The target was the condensin complex subunit 1 C-terminal domain-containing protein from Araneus ventricosus.

Target sequence: MTITLFVLASRDTNIIVRKQIIQSLTNILETYPDNPKAQECWLKCVFPLVQDPENTVQAKVLGVVEEKFLQNMLSDRNEEREALFLLLEKLAHGEYLPYQRYLRKAFKCWQNEKKLK

Starting minibinder sequence: MERELTEREREIEARIEALYEEAMGHRIDPRAREAFLRMYFLAGGSIALMKELLRRVVARAFR

Backbone model:
């Protein structure tokens, strides 16, 4: 299955399809954390769904973003830590510069979550 | 001008170290410190957001 088919699934009108692709591509990235293609698929298909209009899809994306960007910072596995740096490098330069807004959206959502006292 | 940017980065690293040590009770690993620094700038350079990120990481580490 090509990246194009993954992009189409991530934008499917059916909420179940969007949730399934989020989980599938995240599982692939967990299996191959430093693989450039797995990272590309995840960034193009999953990351933008942090802004998904359906709250349950958005919540699912926020969970996997927390895993990939926050939890991996302290991972005992060197592969997971280095994969995080590769993702951060992609967001800092080039094609994925506009994707920084998705990370900032995630931060704002997490900050609002804790606004209750 | 280059020195000013480097000094700002050092200031933020020091704040990350202080916040992490306060929360965790031990020194931050240099690789983790670098990741927090990169996320700080990607998040728009807000100490308030950095504190929230650290709190979430700490909460997950201790459950």
């Amino acid at each position: 299955m090509t990246i194009t088919l993954f992009v189409l699934a991530s934008r499917d009108t059916n909420i179940i399809v969007r949730k399934q692709i989020i989980q599938s591509l995240t599982n692939i990235l967990e299996t191959y954390p430093d693989n450039p293609k797995a990272q590309e698929c995840w960034l193009k298909c999953v990351f933008p769904l942090v802004q998904d209009p359906e709250n349950t899809v958005q919540a699912k994306v926020l969970g996997v973003v927390e895993e990939k960007f926050l939890q991996n910072m302290l991972s005992d596995r060197n592969e997971e830590r280095e994969a995080l740096f590769l993702l951060l490098e992609k967001l800092a330069h080039g094609e994925y510069l506009p994707y920084q807004r998705y990370l900032r959206k995630a931060f704002k959502c997490w900050q609002n979550e804790k606004k209750l006292k | 001008m280059e020195r000013e940017l480097t000094e700002r980065e050092r200031e933020i690293e020091a704040r990350i170290e202080a916040l992490y040590e306060e929360a965790m009770g031990h020194r931050i690993d240099p690789r983790a410190r670098e990741a927090f620094l990169r996320m700080y700038f990607l998040a728009g350079g807000s100490i308030a957001l950095m504190k929230e990120l650290l709190r979430r990481v700490v909460a997950r580490a201790f459950r």

All structures and binding outcomes described here were computed from models, and none was measured.

## Variant 1: M39W

M39W gave a poorer predicted binder than the starting design. Met39, on the binder's second helix, had nestled among the target's Phe69, Leu70, Met73, Leu88 and Phe107. With tryptophan there, no reliable complex emerged. Its rigid double ring was probably too large for this hydrophobic pocket, and the starting design remained the baseline.

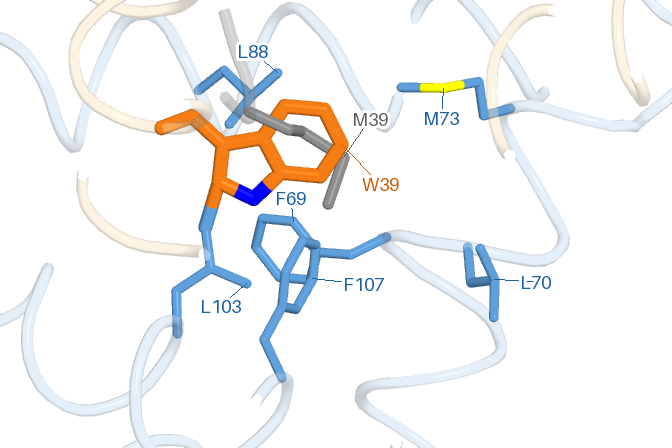
M39W, with the old side chain in gray, the new one in orange and target residues, including Phe69, Met73, Leu88 and Phe107, in blue. Dashes in these pictures mark polar contacts in a single prediction; only those that persist from model to model count as bonds in the text.

## Variant 2: E2R+R60L

E2R+R60L was expected to be a stronger binder and became the baseline. Binder position 2, in a loop, made no lasting target contact in either form. On the third helix, Arg60 had formed a salt bridge with the target's Glu66 and touched Gln71. Leucine gave up the bridge but lay against Glu66, Gln71 and Leu70. This added hydrophobic contact was a plausible source of the gain, although the two changes were not tested separately.

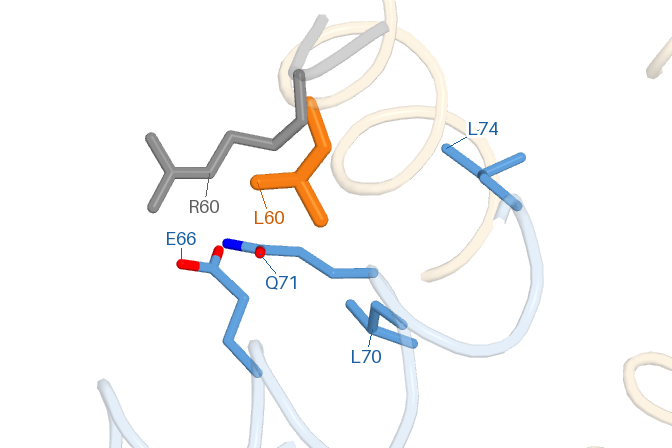
R60L beside the target's Glu66, Leu70, Gln71 and Leu74.

## Variant 3: E34M+V57L

E34M+V57L was expected to be a weaker binder and was dropped. Methionine met the target's Phe85 as glutamate had, while leucine kept valine's contacts with the target's Leu70, Met73 and Leu74. Neither replacement found a new partner, and the contacts did not explain the decline.

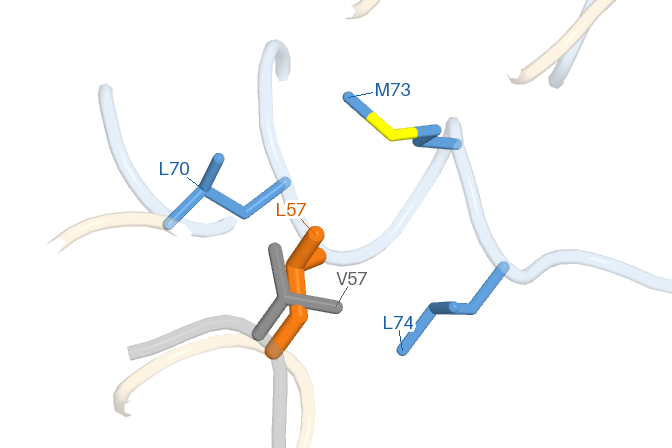
V57L against the target's Leu70, Met73 and Leu74.

## Variant 4: A35M+L60F

With A35M+L60F, the design was a poorer predicted binder, so the baseline stood. Methionine extended alanine's reach from the target's Met73 and Phe85 to Arg81, Leu84 and Leu88. Phenylalanine, however, kept only the target's Gln71, losing Glu66 and Leu70, and the salt bridge from binder Asp29 to target Arg81 disappeared. The ring may have fitted less well than leucine, or the methionine may have crowded its neighbors.

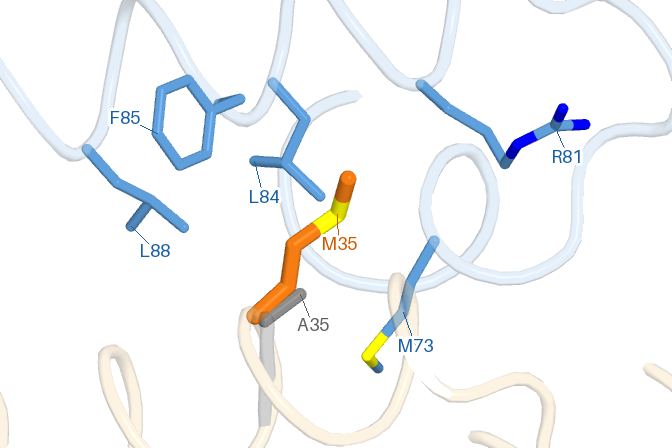
A35M among the target's Met73, Arg81, Leu84, Phe85 and Leu88.

## Variant 5: L42F+A61I

L42F+A61I was expected to be a weaker binder and was set aside. Phenylalanine retained leucine's contacts with the target's Leu88, Leu91, Ala92, Gln100 and Leu103, but the backbone hydrogen bond to Arg104 was lost. Ile61 pressed on the target's Leu74, which alanine had only grazed. Elsewhere, binder Met39 traded target Leu88 for Leu103, and Asp29 lost its salt bridge, suggesting that the extra bulk disturbed the fit.

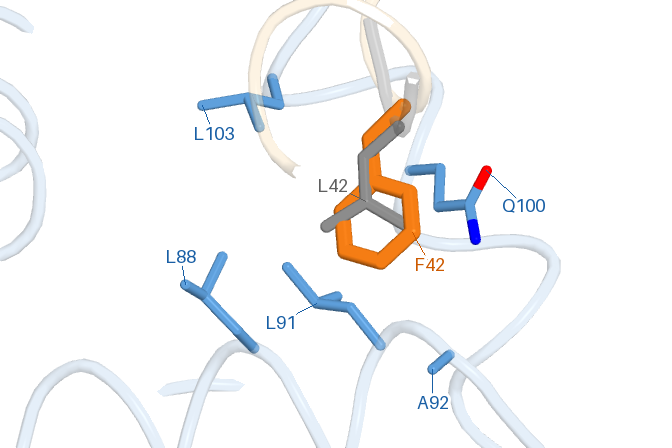
L42F with the target's Leu88, Leu91, Ala92, Gln100 and Leu103.

## Variant 6: E34S

E34S made a poorer predicted binder and was not kept. Serine still touched the target's Phe85, so the contacts offered no clear cause. Serine favors helices less than glutamate does, and it may also have covered less of the aromatic ring.

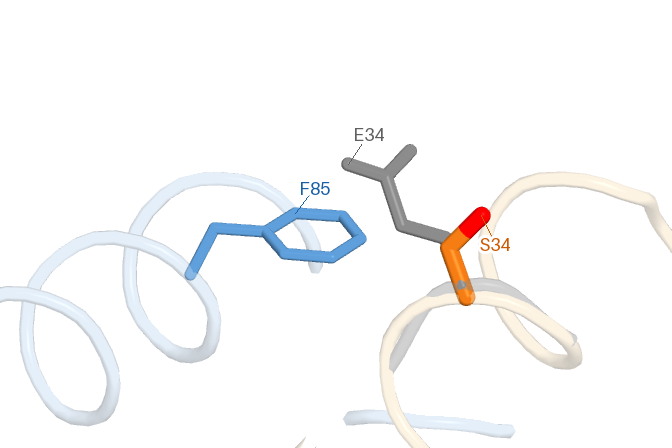
E34S next to the target's Phe85.

## Variant 7: A32I+L42V

A32I+L42V was a comparable predicted binder, leaving the baseline in place. Ile32 made fuller contact with the target's Met73 than alanine had. The shorter Val42 kept the target's Gln100 and Leu103 and the backbone hydrogen bond to Arg104, but no longer reached Leu88, Leu91 or Ala92. A gain at one site may have offset a loss at the other.

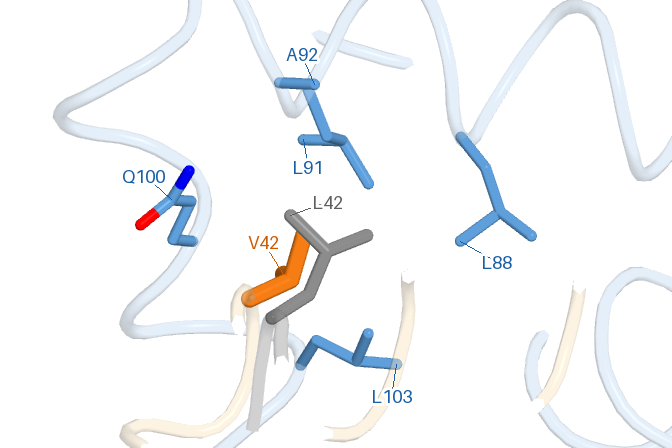
L42V near the target's Leu88, Leu91, Ala92, Gln100 and Leu103.

## Variant 8: M39I

M39I was expected to be a much stronger binder and became the baseline. Methionine had been touching the target's Phe69, Leu70, Met73 and Leu88; isoleucine kept Phe69 and Leu88, released the others and picked up Phe107. Binder Ala43 gained target Leu103, while Leu42 lost that contact and its backbone hydrogen bond to Arg104.

The improvement therefore seemed to come from shape rather than more extensive contact. Compact, branched isoleucine has less flexibility to surrender on binding than methionine, and lacks the bulk of the tryptophan tried earlier.

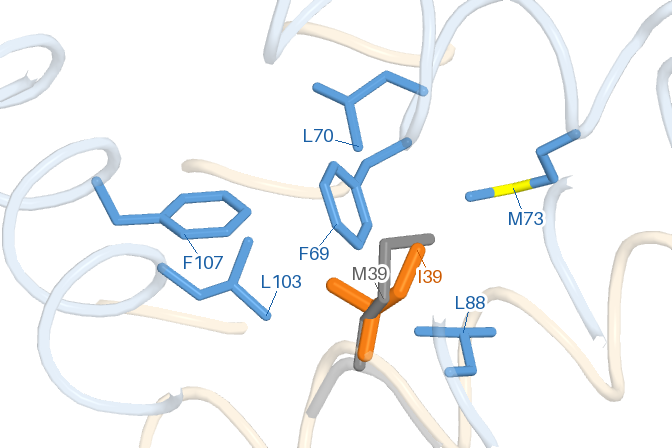
M39I amid the target's Phe69, Leu70, Met73, Leu88, Leu103 and Phe107.

## Variant 9: R38F+L60R

R38F+L60R was a far poorer predicted binder and was discarded. Binder Arg38 had rested along the target's Phe85 and Leu88 while pairing with Glu89, a salt bridge that phenylalanine cannot form. Restoring Arg60 also removed the leucine that met the target's Leu70. The variant had no dependable modeled placement, and either change could have been responsible.

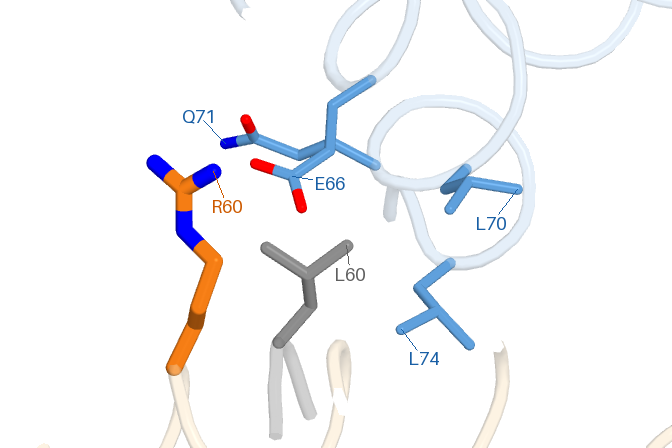
L60R near the target's Glu66, Leu70 and Gln71, with the variant overlaid on the earlier design's pose.

## Variant 10: L42D+E52S

L42D+E52S was expected to be a much weaker binder, and the baseline was retained. Leu42 had sat against the target's Leu88, Leu91, Ala92 and Gln100, and Glu52 against its Trp110 and Gln111. No convincing complex formed after the changes. Burying aspartate's charge among leucines was probably costly, though shortening residue 52 may have contributed.

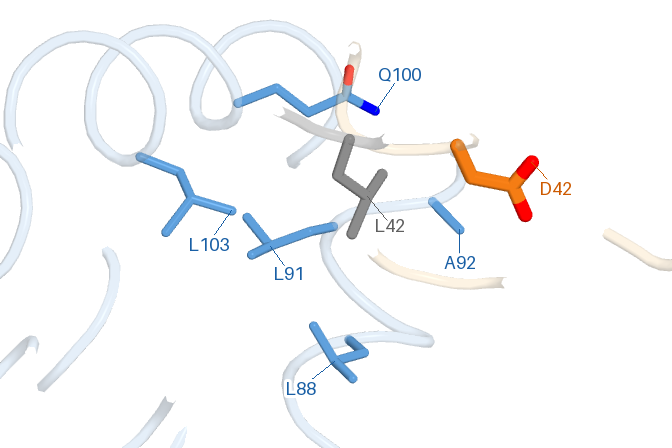
L42D by the target's Leu88, Leu91, Ala92 and Gln100, with the variant superimposed on the earlier design's pose.

## Variant 11: A43E

A43E alone produced a far poorer predicted binder and was abandoned. Alanine's methyl group had tucked against the target's Leu103 and Phe107, whereas the glutamate variant could not be placed reliably. This snug, nonpolar site probably had little room for a longer side chain and little tolerance for charge.

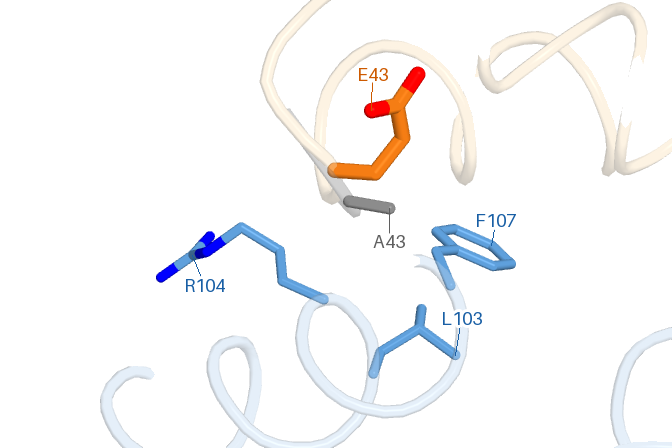
A43E beside the target's Leu103, Arg104 and Phe107.

## Variant 12: L60R+A61R

L60R+A61R was expected to be a much weaker binder and was not adopted. Arg60 recovered the salt bridge with the target's Glu66 but lost leucine's packing against Leu70 and Gln71. Arg61 only brushed the target's Gln71 and Ser75. Farther away, binder Leu42 lost target Leu88 and Leu91, and Ala43 lost Leu103. An exposed salt bridge and scattered new contacts apparently could not repay the lost hydrophobic packing.

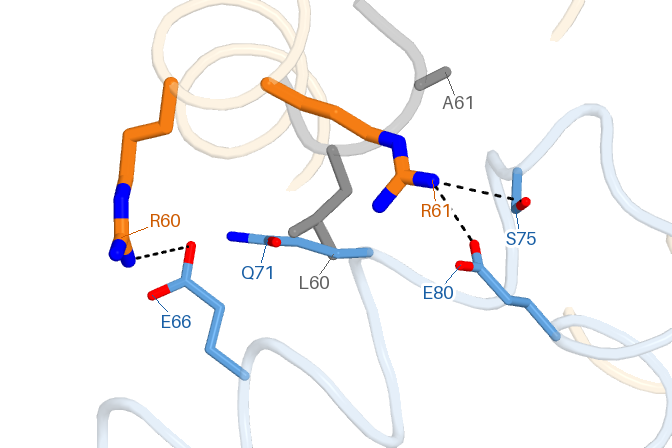
L60R+A61R near the target's Glu66, Gln71 and Ser75, with the old binder overlaid on the new pose.

## Variant 13: A43Y+E52F

A43Y+E52F yielded a far poorer predicted binder, so neither change was carried forward. Aromatic rings replaced the alanine facing the target's Leu103 and Phe107 and the glutamate facing its Trp110 and Gln111, and the binding arrangement became uncertain. Together with A43E, this suggested tight space at position 43, although Phe52 could have shared the blame.

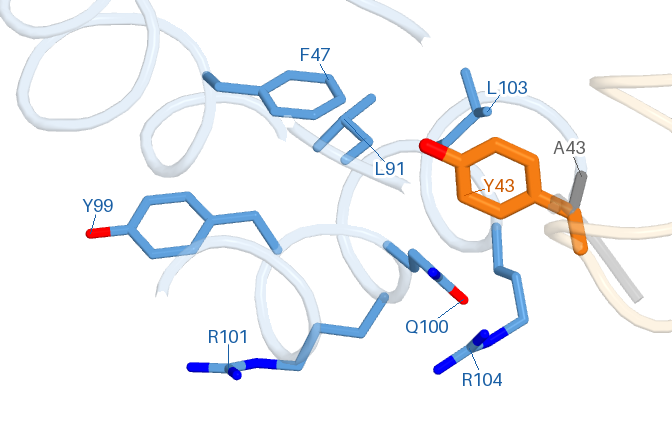
A43Y among target residues including Leu91, Gln100, Leu103 and Arg104, with the variant laid over the earlier design's pose.

## Variant 14: F36M

F36M was a better predicted binder and took over as the baseline. Both side chains contacted the target's Met73. Binder Ala43 gained target Arg104, while Leu53 lost Leu70. These small shifts gave no clear explanation, but flexible methionine may have adapted to the surface more easily than a rigid ring.

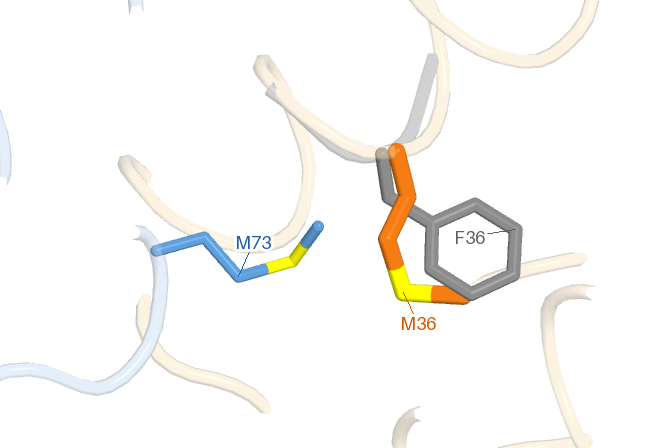
F36M against the target's Met73.

## Variant 15: R27P

R27P was expected to be an equally strong binder, and the baseline did not change. Neither residue in this binder loop touched the target consistently, and the loop appeared to accommodate proline's restricted backbone.

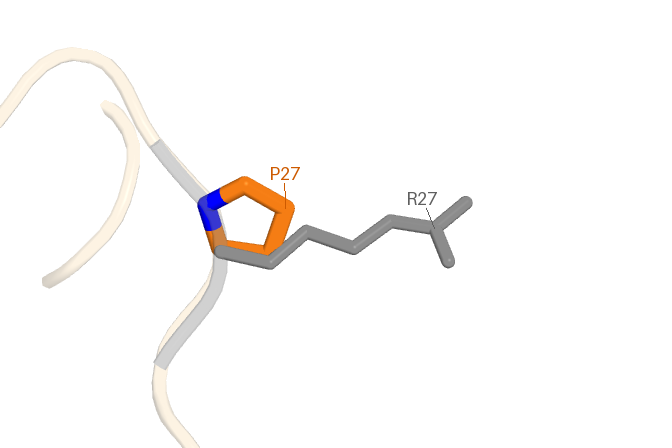
R27P, with no target residue close enough to be drawn.

## Variant 16: L42D+V57I

L42D+V57I was a much poorer predicted binder and was dropped. Ile57 preserved valine's contacts with the target's Met73 and Leu74. Asp42 hydrogen-bonded to the target's Gln100 but lost Leu88, Leu91 and Ala92. The binder shifted, with Arg38 leaving target Phe85 and Ala43 leaving Leu103. Both variants containing Asp42 fared badly, whereas the Val42 variant had held level despite losing the same partners, pointing to charge as the likely problem.

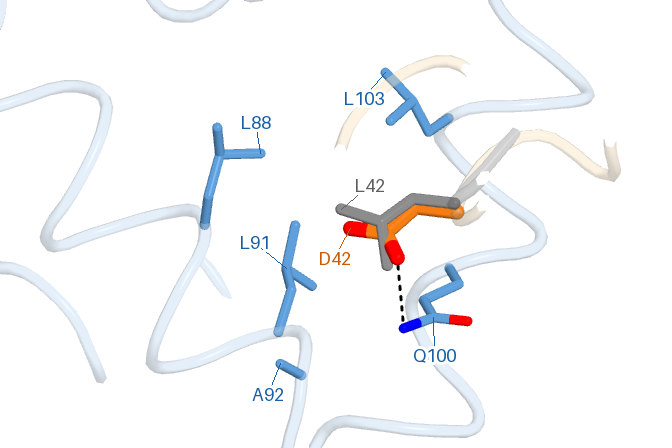
L42D facing the target's Leu88, Leu91, Ala92, Gln100 and Leu103.

## Variant 17: L49V+F62N

L49V+F62N was expected to be a stronger binder and became the baseline. Valine maintained leucine's contact with the target's Phe107, position 62 had no persistent partner before or after, and binder Ala43 lost target Arg104. The contacts did not account for the gain, and neither change could be credited alone.

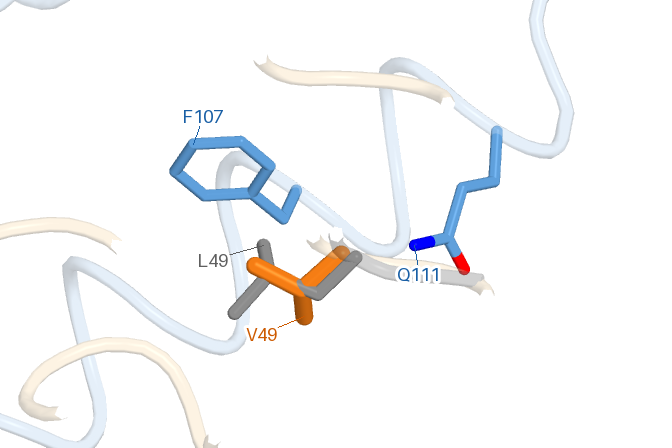
L49V near the target's Phe107 and Gln111.

## Variant 18: R31E

R31E was a similar predicted binder and was not carried forward. Arginine had paired with the target's Glu82; glutamate paired with the adjacent Arg81 instead, and both touched Phe85. With opposite charges side by side, this part of the target seemed able to accept either sign.

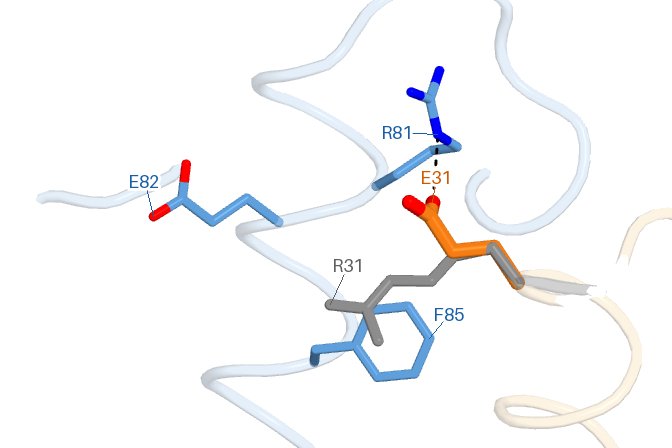
R31E with the target's Arg81, Glu82 and Phe85.

## Variant 19: L37A

L37A was expected to be neither a stronger nor a weaker binder, so the baseline kept leucine. Although on the binder's second helix, this position made no regular target contact in either form, which probably explained its tolerance.

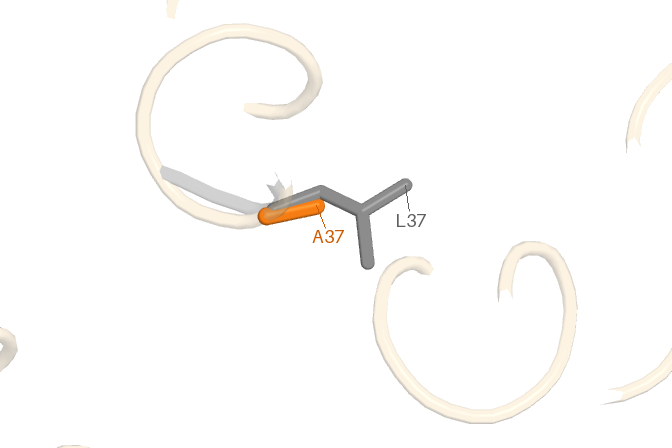
L37A, with no target residue within drawing range.

## The final design and the target's preferences

The best design was variant 17, carrying E2R+F36M+M39I+L49V+R60L+F62N. It was a far better predicted binder than the starting design, and its interface was modeled with confidence.

Final sequence: MRRELTEREREIEARIEALYEEAMGHRIDPRAREAMLRIYFLAGGSIAVMKELLRRVVALANR

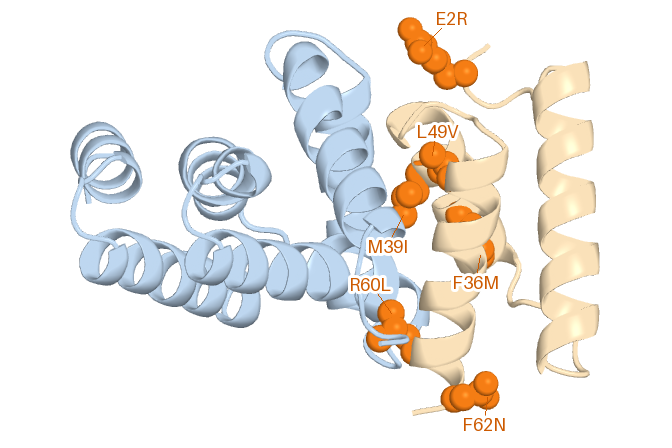
The whole final complex, with the target in pale blue, the binder in pale orange and side chains that differ from the start as orange spheres.

The predictions favored closely fitting, mostly aliphatic side chains on the binder's second and third helices. At the center, they favored Ile39 against the target's Phe69, Leu88 and Phe107, a nonpolar Leu42 against Leu88, Leu91 and Ala92, and a small Ala43 against Leu103 and Phe107. Binder Met36 suited target Met73. Along the third helix, the best design placed Val49 and Leu53 on target Phe107, Val57 on Leu70, Met73 and Leu74, and Leu60 beside Leu70.

Charged residues bordered this core. Binder Arg38 paired with target Glu89, and Arg56 with Glu66 and Glu113, although neither was changed alone. Position 31 accepted either charge, and position 34 did better with glutamate than serine.

The predictions argued against tryptophan at 39, glutamate at 43 and, from paired changes, aspartate at 42, arginine at 60 and aromatic rings at 42, 43 or 60. Overall, they favored a good hydrophobic fit over added bulk or a polar bond gained at the expense of packing.